# Mutating a minibinder against a DUF1330 protein

This site on a DUF1330 domain-containing protein from a SAR86 cluster bacterium mixes hydrophobic side chains with acidic, basic and neutral polar groups. The chemical problem is to cover the oily surface without stripping water from polar atoms that then find no partner. The starting point was a helical minibinder of 67 residues. All structures and binding effects described here were computed, not measured.

Target sequence: MSDKDKPVYLVANLAVKDLEDFIQRYGAGVMPQLQKAGAEILAAAQPQLLEGNQGINRTVLIRFPNADIANNWYSSEEYQPLKNLRINELTTSGSAVFVEAFDPDAT

Starting binder sequence: DDEEMAEKFEKMMIALFQIMRLAQKILKNNSNSKVKKIAKKILKKAERFFDLLLKIVRRRLRRRRRQ

Predicted structure:
Amino acid sequence: MSDKDKPVYLVANLAVKDLEDFIQRYGAGVMPQLQKAGAEILAAAQPQLLEGNQGINRTVLIRFPNADIANNWYSSEEYQPLKNLRINELTTSGSAVFVEAFDPDAT
Amino acid sequence: DDEEMAEKFEKMMIALFQIMRLAQKILKNNSNSKVKKIAKKILKKAERFFDLLLKIVRRRLRRRRRQ
């Protein structure tokens, strides 16, 4: 089965140091890149903790059209400065993963 | 408070991103030139609003850092 037609979700759980700084220096720069990639921001909020103790304050859910587009964006030269800023300066900890969707309806 | 206001700014920027996304889908998927012209106008206005909100956020951040 070709993975070119399956959506891929980015799930990020972040400990953001300063939300205004994160939005201005990271979010504003990333949104045009996501728009060009055809991505959709499904959620970006403080998660409600149901169980566990994660120490995160921001969960982001983004749907990319397929794995190739998602991986090309994540590894792209234009994203790297924003990625490094997020990891090295704007957050104290976190995770970001790609998760492949179930086989979606073509329509 | 400052965190509450930052969340409101983010929600507004995400809403504008969603509007831009919808406008771009119309441009990609629609052959009607009048509809496409309207979608281009919507996209342009949403981009201008996004830039304005970013300026507001940057101004607030500079004020906080100086204090």

Step 1. Gln24Phe replaced a binder glutamine that lay against target Gln35 and hydrogen-bonded to it. Predicted binding was essentially unchanged, and the starting design was kept. The ring still touched Gln35, so its packing may have offset the lost bond.

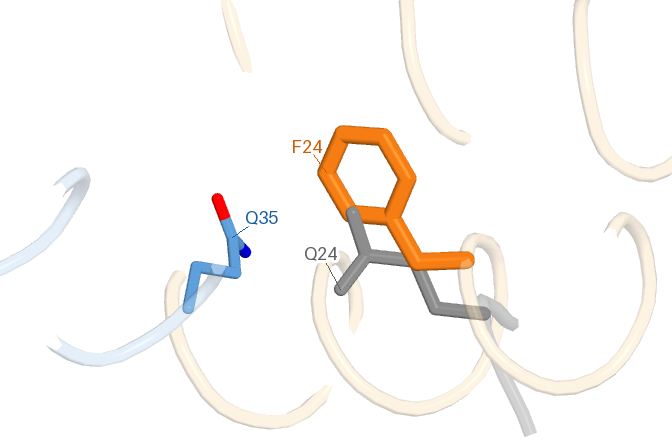
Binder Gln24Phe beside target Gln35, with the old side chain gray, the new one orange and the target residue blue. Dashes in these pictures mark polar contacts in a single prediction; the text follows the consensus of the predictions, so the two can differ.

Step 2. Binder Arg58, which rested on the target's Gln24, was mutated to glutamine (Arg58Gln). Computed binding stayed about level, and arginine remained. The shorter side chain only grazed that target residue, suggesting that the packing contributed little.

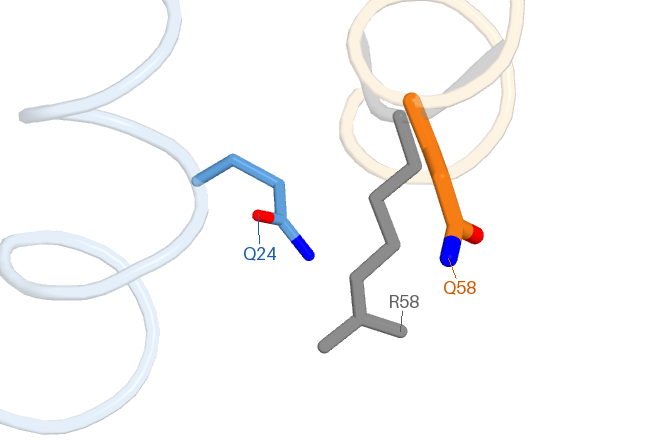
Binder Arg58Gln beside target Gln24.

Step 3. Glu3Gln removed a charge from a binder position that brushed target Leu19 and Gln46. The predicted effect was neutral, so the mutation was dropped. Glutamine hydrogen-bonded to Gln46, but may simply have replaced a bond to water.

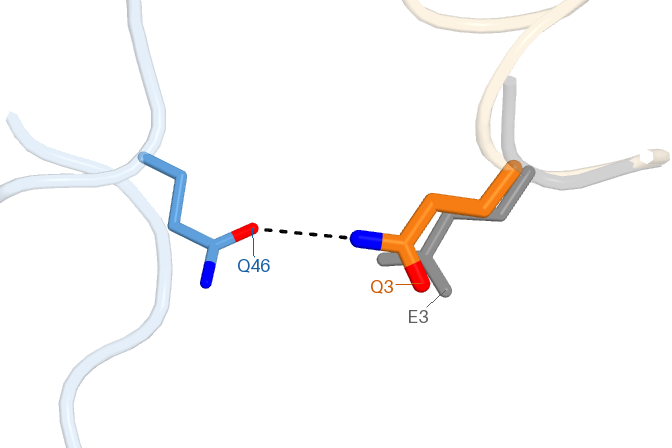
Binder Glu3Gln beside target Gln46.

Step 4. Arg60His changed a binder arginine that packed against target Glu20 and formed a salt bridge with it. Predicted binding was improved, making this the best design so far. Histidine kept the packing and hydrogen-bonded to Glu20, while binder Phe9 and Met13 gained contacts with target Glu20 and Ala28, respectively. Binder Arg65 also no longer sat near the like-charged target Arg25. The compact ring may have let both helices settle better.

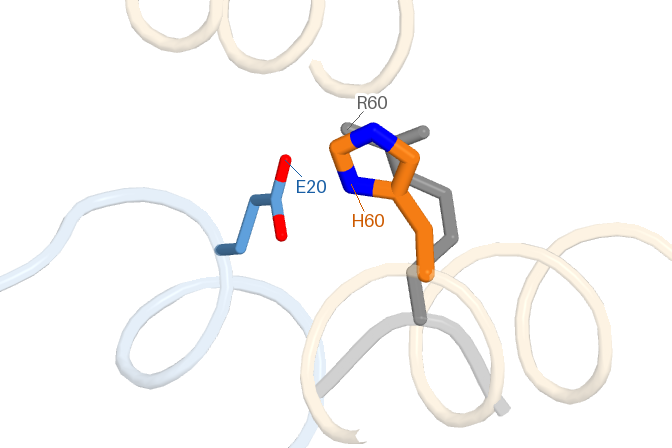
Binder Arg60His beside target Glu20.

Step 5. Binder Arg64 formed salt bridges with target Asp18 and Glu20, and Arg64Lys put a different positive group there. Computed binding went down sharply, and the mutation was rejected. No reliable bound arrangement emerged. Lysine's single amino group probably could not span the two acids as arginine's broad guanidinium did.

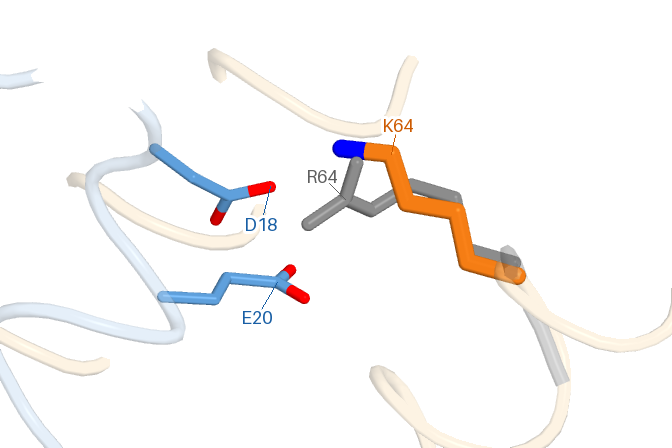
Binder Arg64Lys with target Asp18 and Glu20.

Step 6. Glu7Ile replaced a binder glutamate in faint contact with target Leu19, Gln46 and Arg58. It was strongly disfavored by the calculation and discarded. The binder could not be placed with confidence. Such faint contacts did not explain the loss, although attraction to target Arg58 may have mattered.

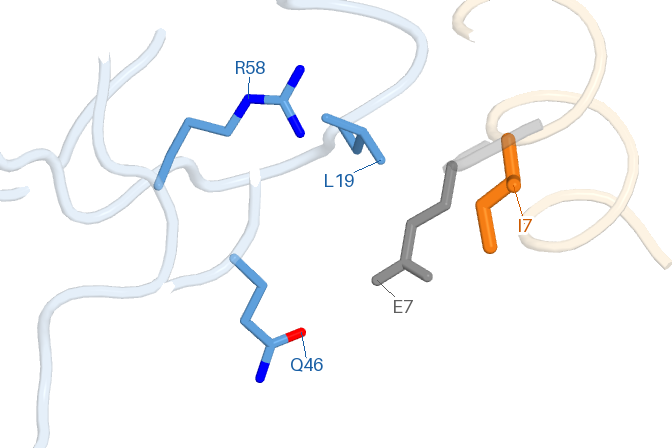
Binder Glu7Ile with target Leu19, Gln46 and Arg58.

Step 7. Binder Phe17 nestled among target Met31, Leu34, Gln35 and Ile41, with a backbone hydrogen bond to Gln35. The predicted effect of Phe17His was strongly negative, so phenylalanine stayed. The modelled complex became uncertain, plausibly because a smaller, more polar ring covered this largely hydrophobic patch poorly.

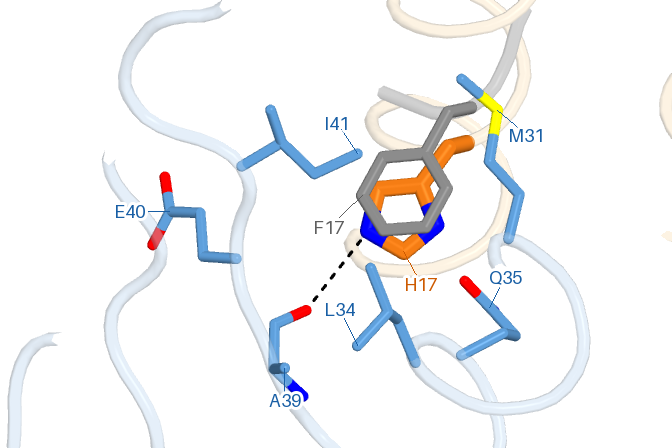
Binder Phe17His with target Met31, Leu34, Gln35, Ala39, Glu40 and Ile41.

Step 8. Phe17Tyr added a hydroxyl to the same binder ring, which lay against target Met31, Leu34, Gln35 and Ile41. Computed binding went up, and Tyr17 joined His60 in the best design so far. Tyrosine preserved the packing and hydrogen-bonded to the target backbone at Gln35 and Ala39. Unlike histidine, it apparently supplied a polar group without sacrificing hydrophobic bulk.

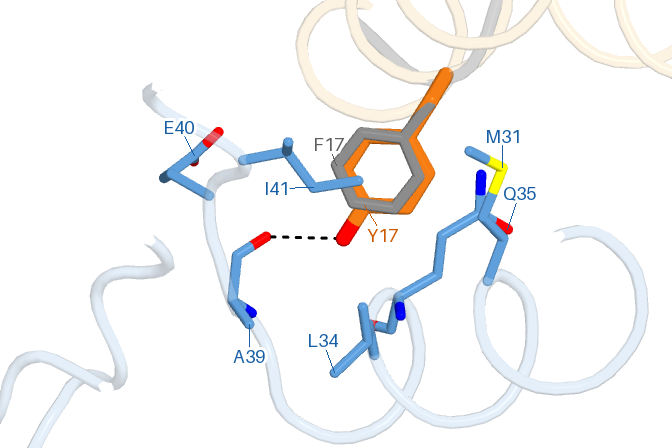
Binder Phe17Tyr with target Met31, Leu34, Gln35, Ala39, Glu40 and Ile41.

Step 9. Leu61Tyr enlarged a binder residue touching target Glu20 and Asp21. The calculation showed no clear preference, and leucine was retained. Tyrosine also reached target Asp18, but binder Arg65 lost its salt bridges to Asp18 and Asp21, perhaps cancelling the gain.

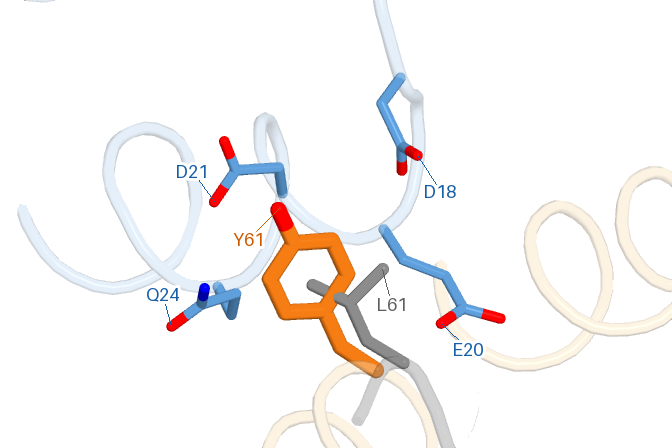
Binder Leu61Tyr with target Asp18, Glu20, Asp21 and Gln24.

Step 10. Arg64Asn put a neutral amide in place of the binder arginine bridging target Asp18 and Glu20. Predicted binding was greatly reduced, and arginine stayed. There was no dependable complex to inspect. Together with the lysine result, this suggested a need for arginine's reach and shape, beyond charge alone.

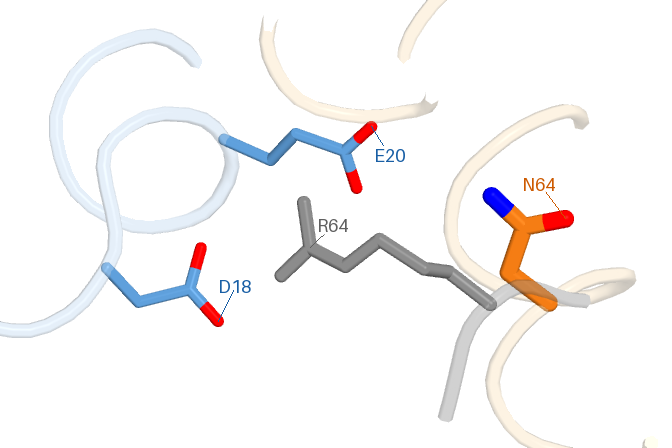
Binder Arg64Asn with target Asp18 and Glu20.

Step 11. Binder Arg58 by now only skimmed target Gln24. With Arg58Thr, computed binding fell steeply, and the mutation was set aside. Threonine made no consistent target contact, binder Phe9 and Val57 lost their packing on target Glu20, and binder Glu10 lost target Ala44. Since glutamine had been tolerated, the cause may have been threonine's beta-branched shape, which suits helices poorly.

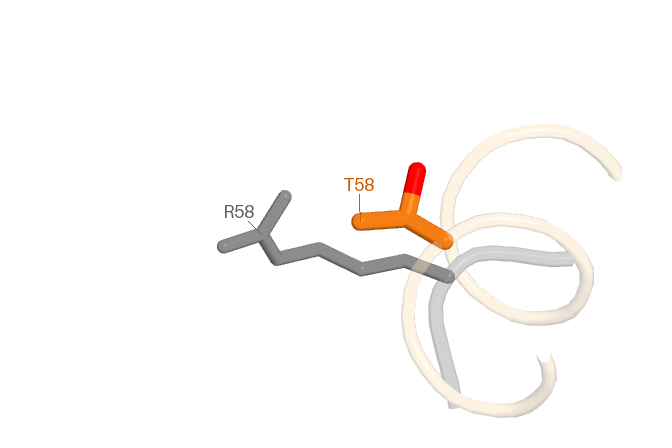
Binder Arg58Thr, with the old binder laid onto the new pose and no target residue close enough to draw.

Step 12. Glu10Leu replaced a binder glutamate that touched target Ile23 and Ala44 and formed a salt bridge with target Arg58. The predicted effect was positive, and Leu10 was carried forward with Tyr17 and His60. Leucine gave up the bridge but kept both nonpolar neighbors, which probably suited it better than a charged residue. Nearby, binder Glu7 now paired with target Arg58.

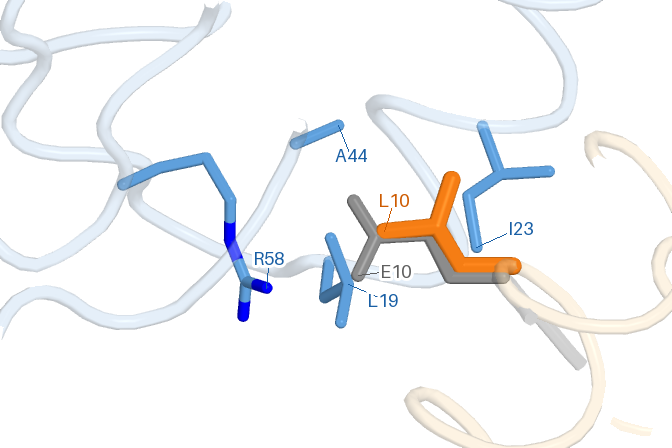
Binder Glu10Leu with target Leu19, Ile23, Ala44 and Arg58.

Step 13. Glu7Met changed the binder glutamate that now lay on target Leu19 and bridged to target Arg58. The calculation heavily disfavored it, so glutamate was kept. The binder's position again became uncertain. Because methionine is comfortable in helices, loss of the negative charge was the likelier explanation shared with isoleucine.

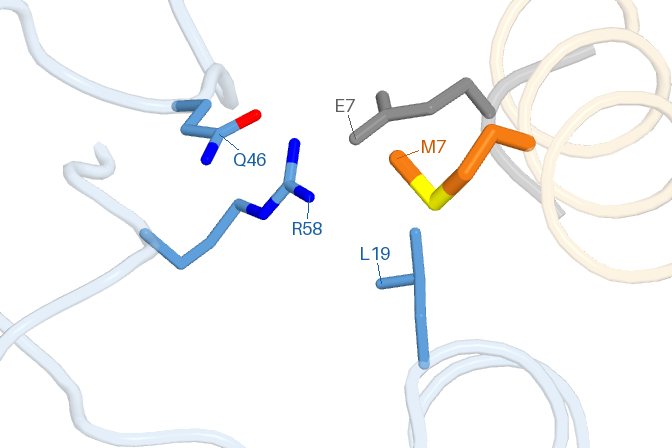
Binder Glu7Met laid onto the earlier design's pose, with target Leu19, Gln46 and Arg58.

Step 14. Ile14Leu reshaped a binder side chain at the edge of contact with target Met31 and Ala44. Predicted binding hardly moved, and isoleucine remained. Leucine packed against target Ile41 and Ala44, so the contacts alone did not explain the flat result.

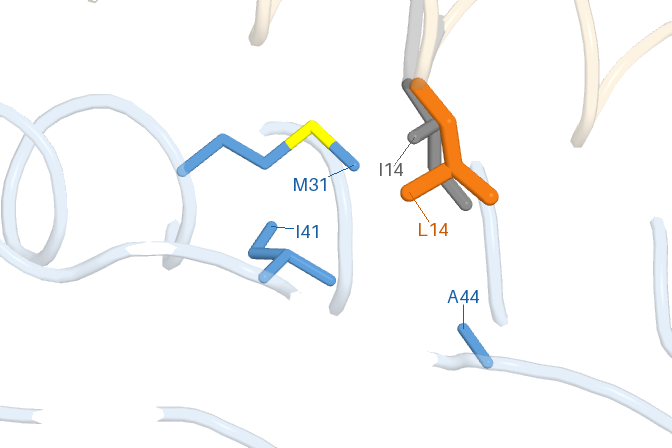
Binder Ile14Leu with target Met31, Ile41 and Ala44.

Step 15. Phe49Lys introduced a charge at a binder position with no persistent target contact. Computed binding was about the same, and the mutation was not adopted. Lysine found no partner either, consistent with a position outside the interface.

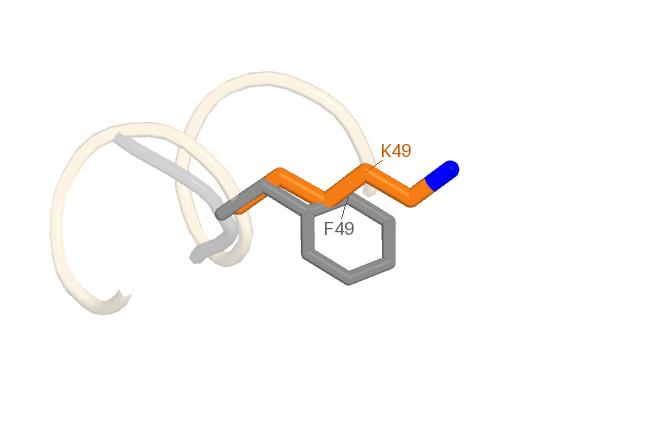
Binder Phe49Lys, with no target residue close enough to draw.

Step 16. Gln24Asn shortened a binder side chain that now only brushed target Gln35. The predicted effect was negligible, and glutamine stayed. Asparagine touched Gln35 just as lightly, while binder Arg21 lost its hydrogen bond to the backbone of target Ala39 at little apparent cost.

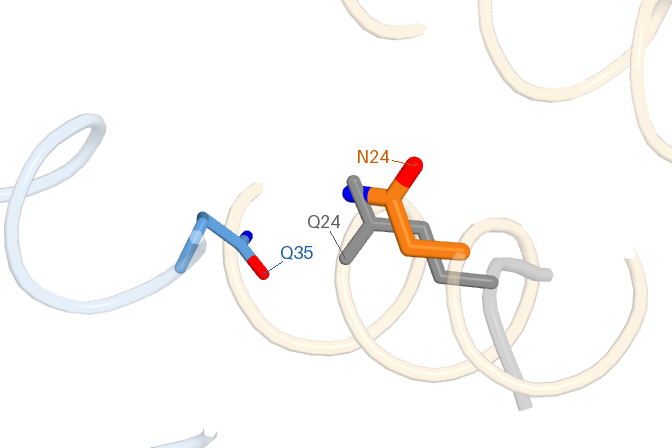
Binder Gln24Asn beside target Gln35.

Step 17. Binder Leu54 sat against target Gln24 and Ala28, and Leu54Glu made it acidic. Predicted binding was roughly unchanged, leaving leucine in place. Glutamate kept only the Ala28 contact. Shifts elsewhere, including a salt bridge from binder Lys25 to target Glu40, may have compensated.

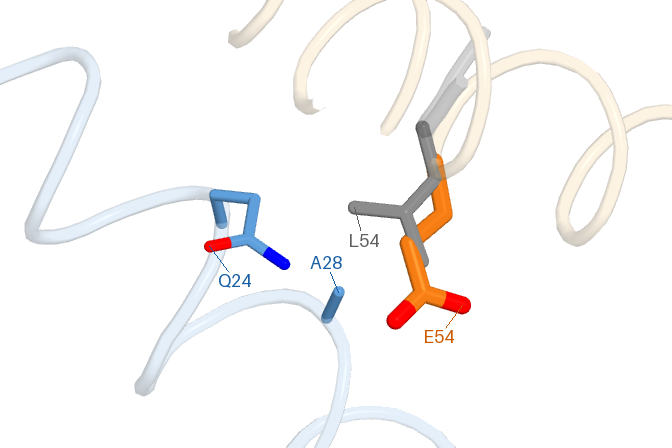
Binder Leu54Glu with target Gln24 and Ala28.

Step 18. Gln24Leu put a hydrophobic side chain where the binder's glutamine grazed target Gln35. It was neither favored nor disfavored by the calculation and was not kept. Leucine rested against Gln35, but as with phenylalanine, this contact seemed to add little.

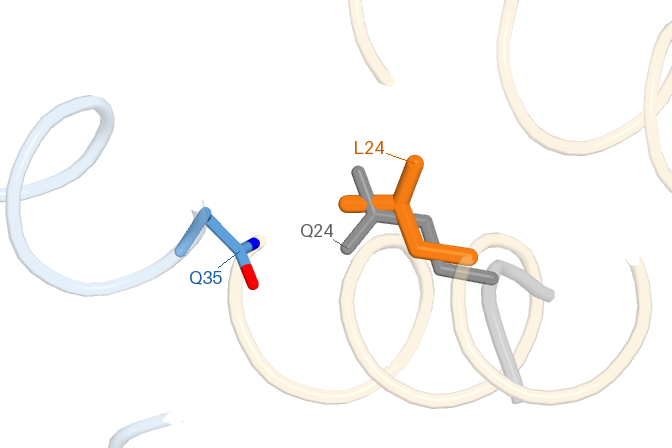
Binder Gln24Leu beside target Gln35.

The best design overall combined Glu10Leu, Phe17Tyr and Arg60His. Its predicted binding was far better than that of the starting design, and its interface was modelled with confidence.

Final binder sequence: DDEEMAEKFLKMMIALYQIMRLAQKILKNNSNSKVKKIAKKILKKAERFFDLLLKIVRRHLRRRRRQ

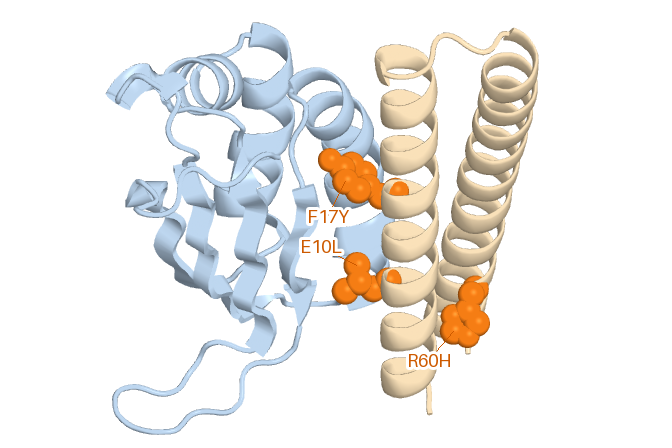
The final complex, with the target pale blue, the binder pale orange and the mutated side chains as orange spheres.

On the binder's first helix, the predictions favored matching the target's hydrophobic surface while satisfying its polar edges. That meant leucine at position 10, against target Ile23 and Ala44, and tyrosine at 17, covering target Met31, Leu34 and Ile41 and bonding to the Ala39 backbone. Glutamate at 7 supplied a partner for target Arg58. Binder Met13 and, from the second helix, Phe50 added packing on target Ala28 and Met31, though neither was varied.

Opposite the target's acidic Asp18, Glu20 and Asp21, the predictions favored histidine at binder position 60 and specifically arginine at 64, with the untested Arg65 adding salt bridges. They argued against hydrophobic replacements at binder position 7, histidine at 17, threonine at 58, and lysine or asparagine at 64. The mutations tried at binder positions 3, 14, 24, 49, 54 and 61 made little computed difference, even when they added contacts.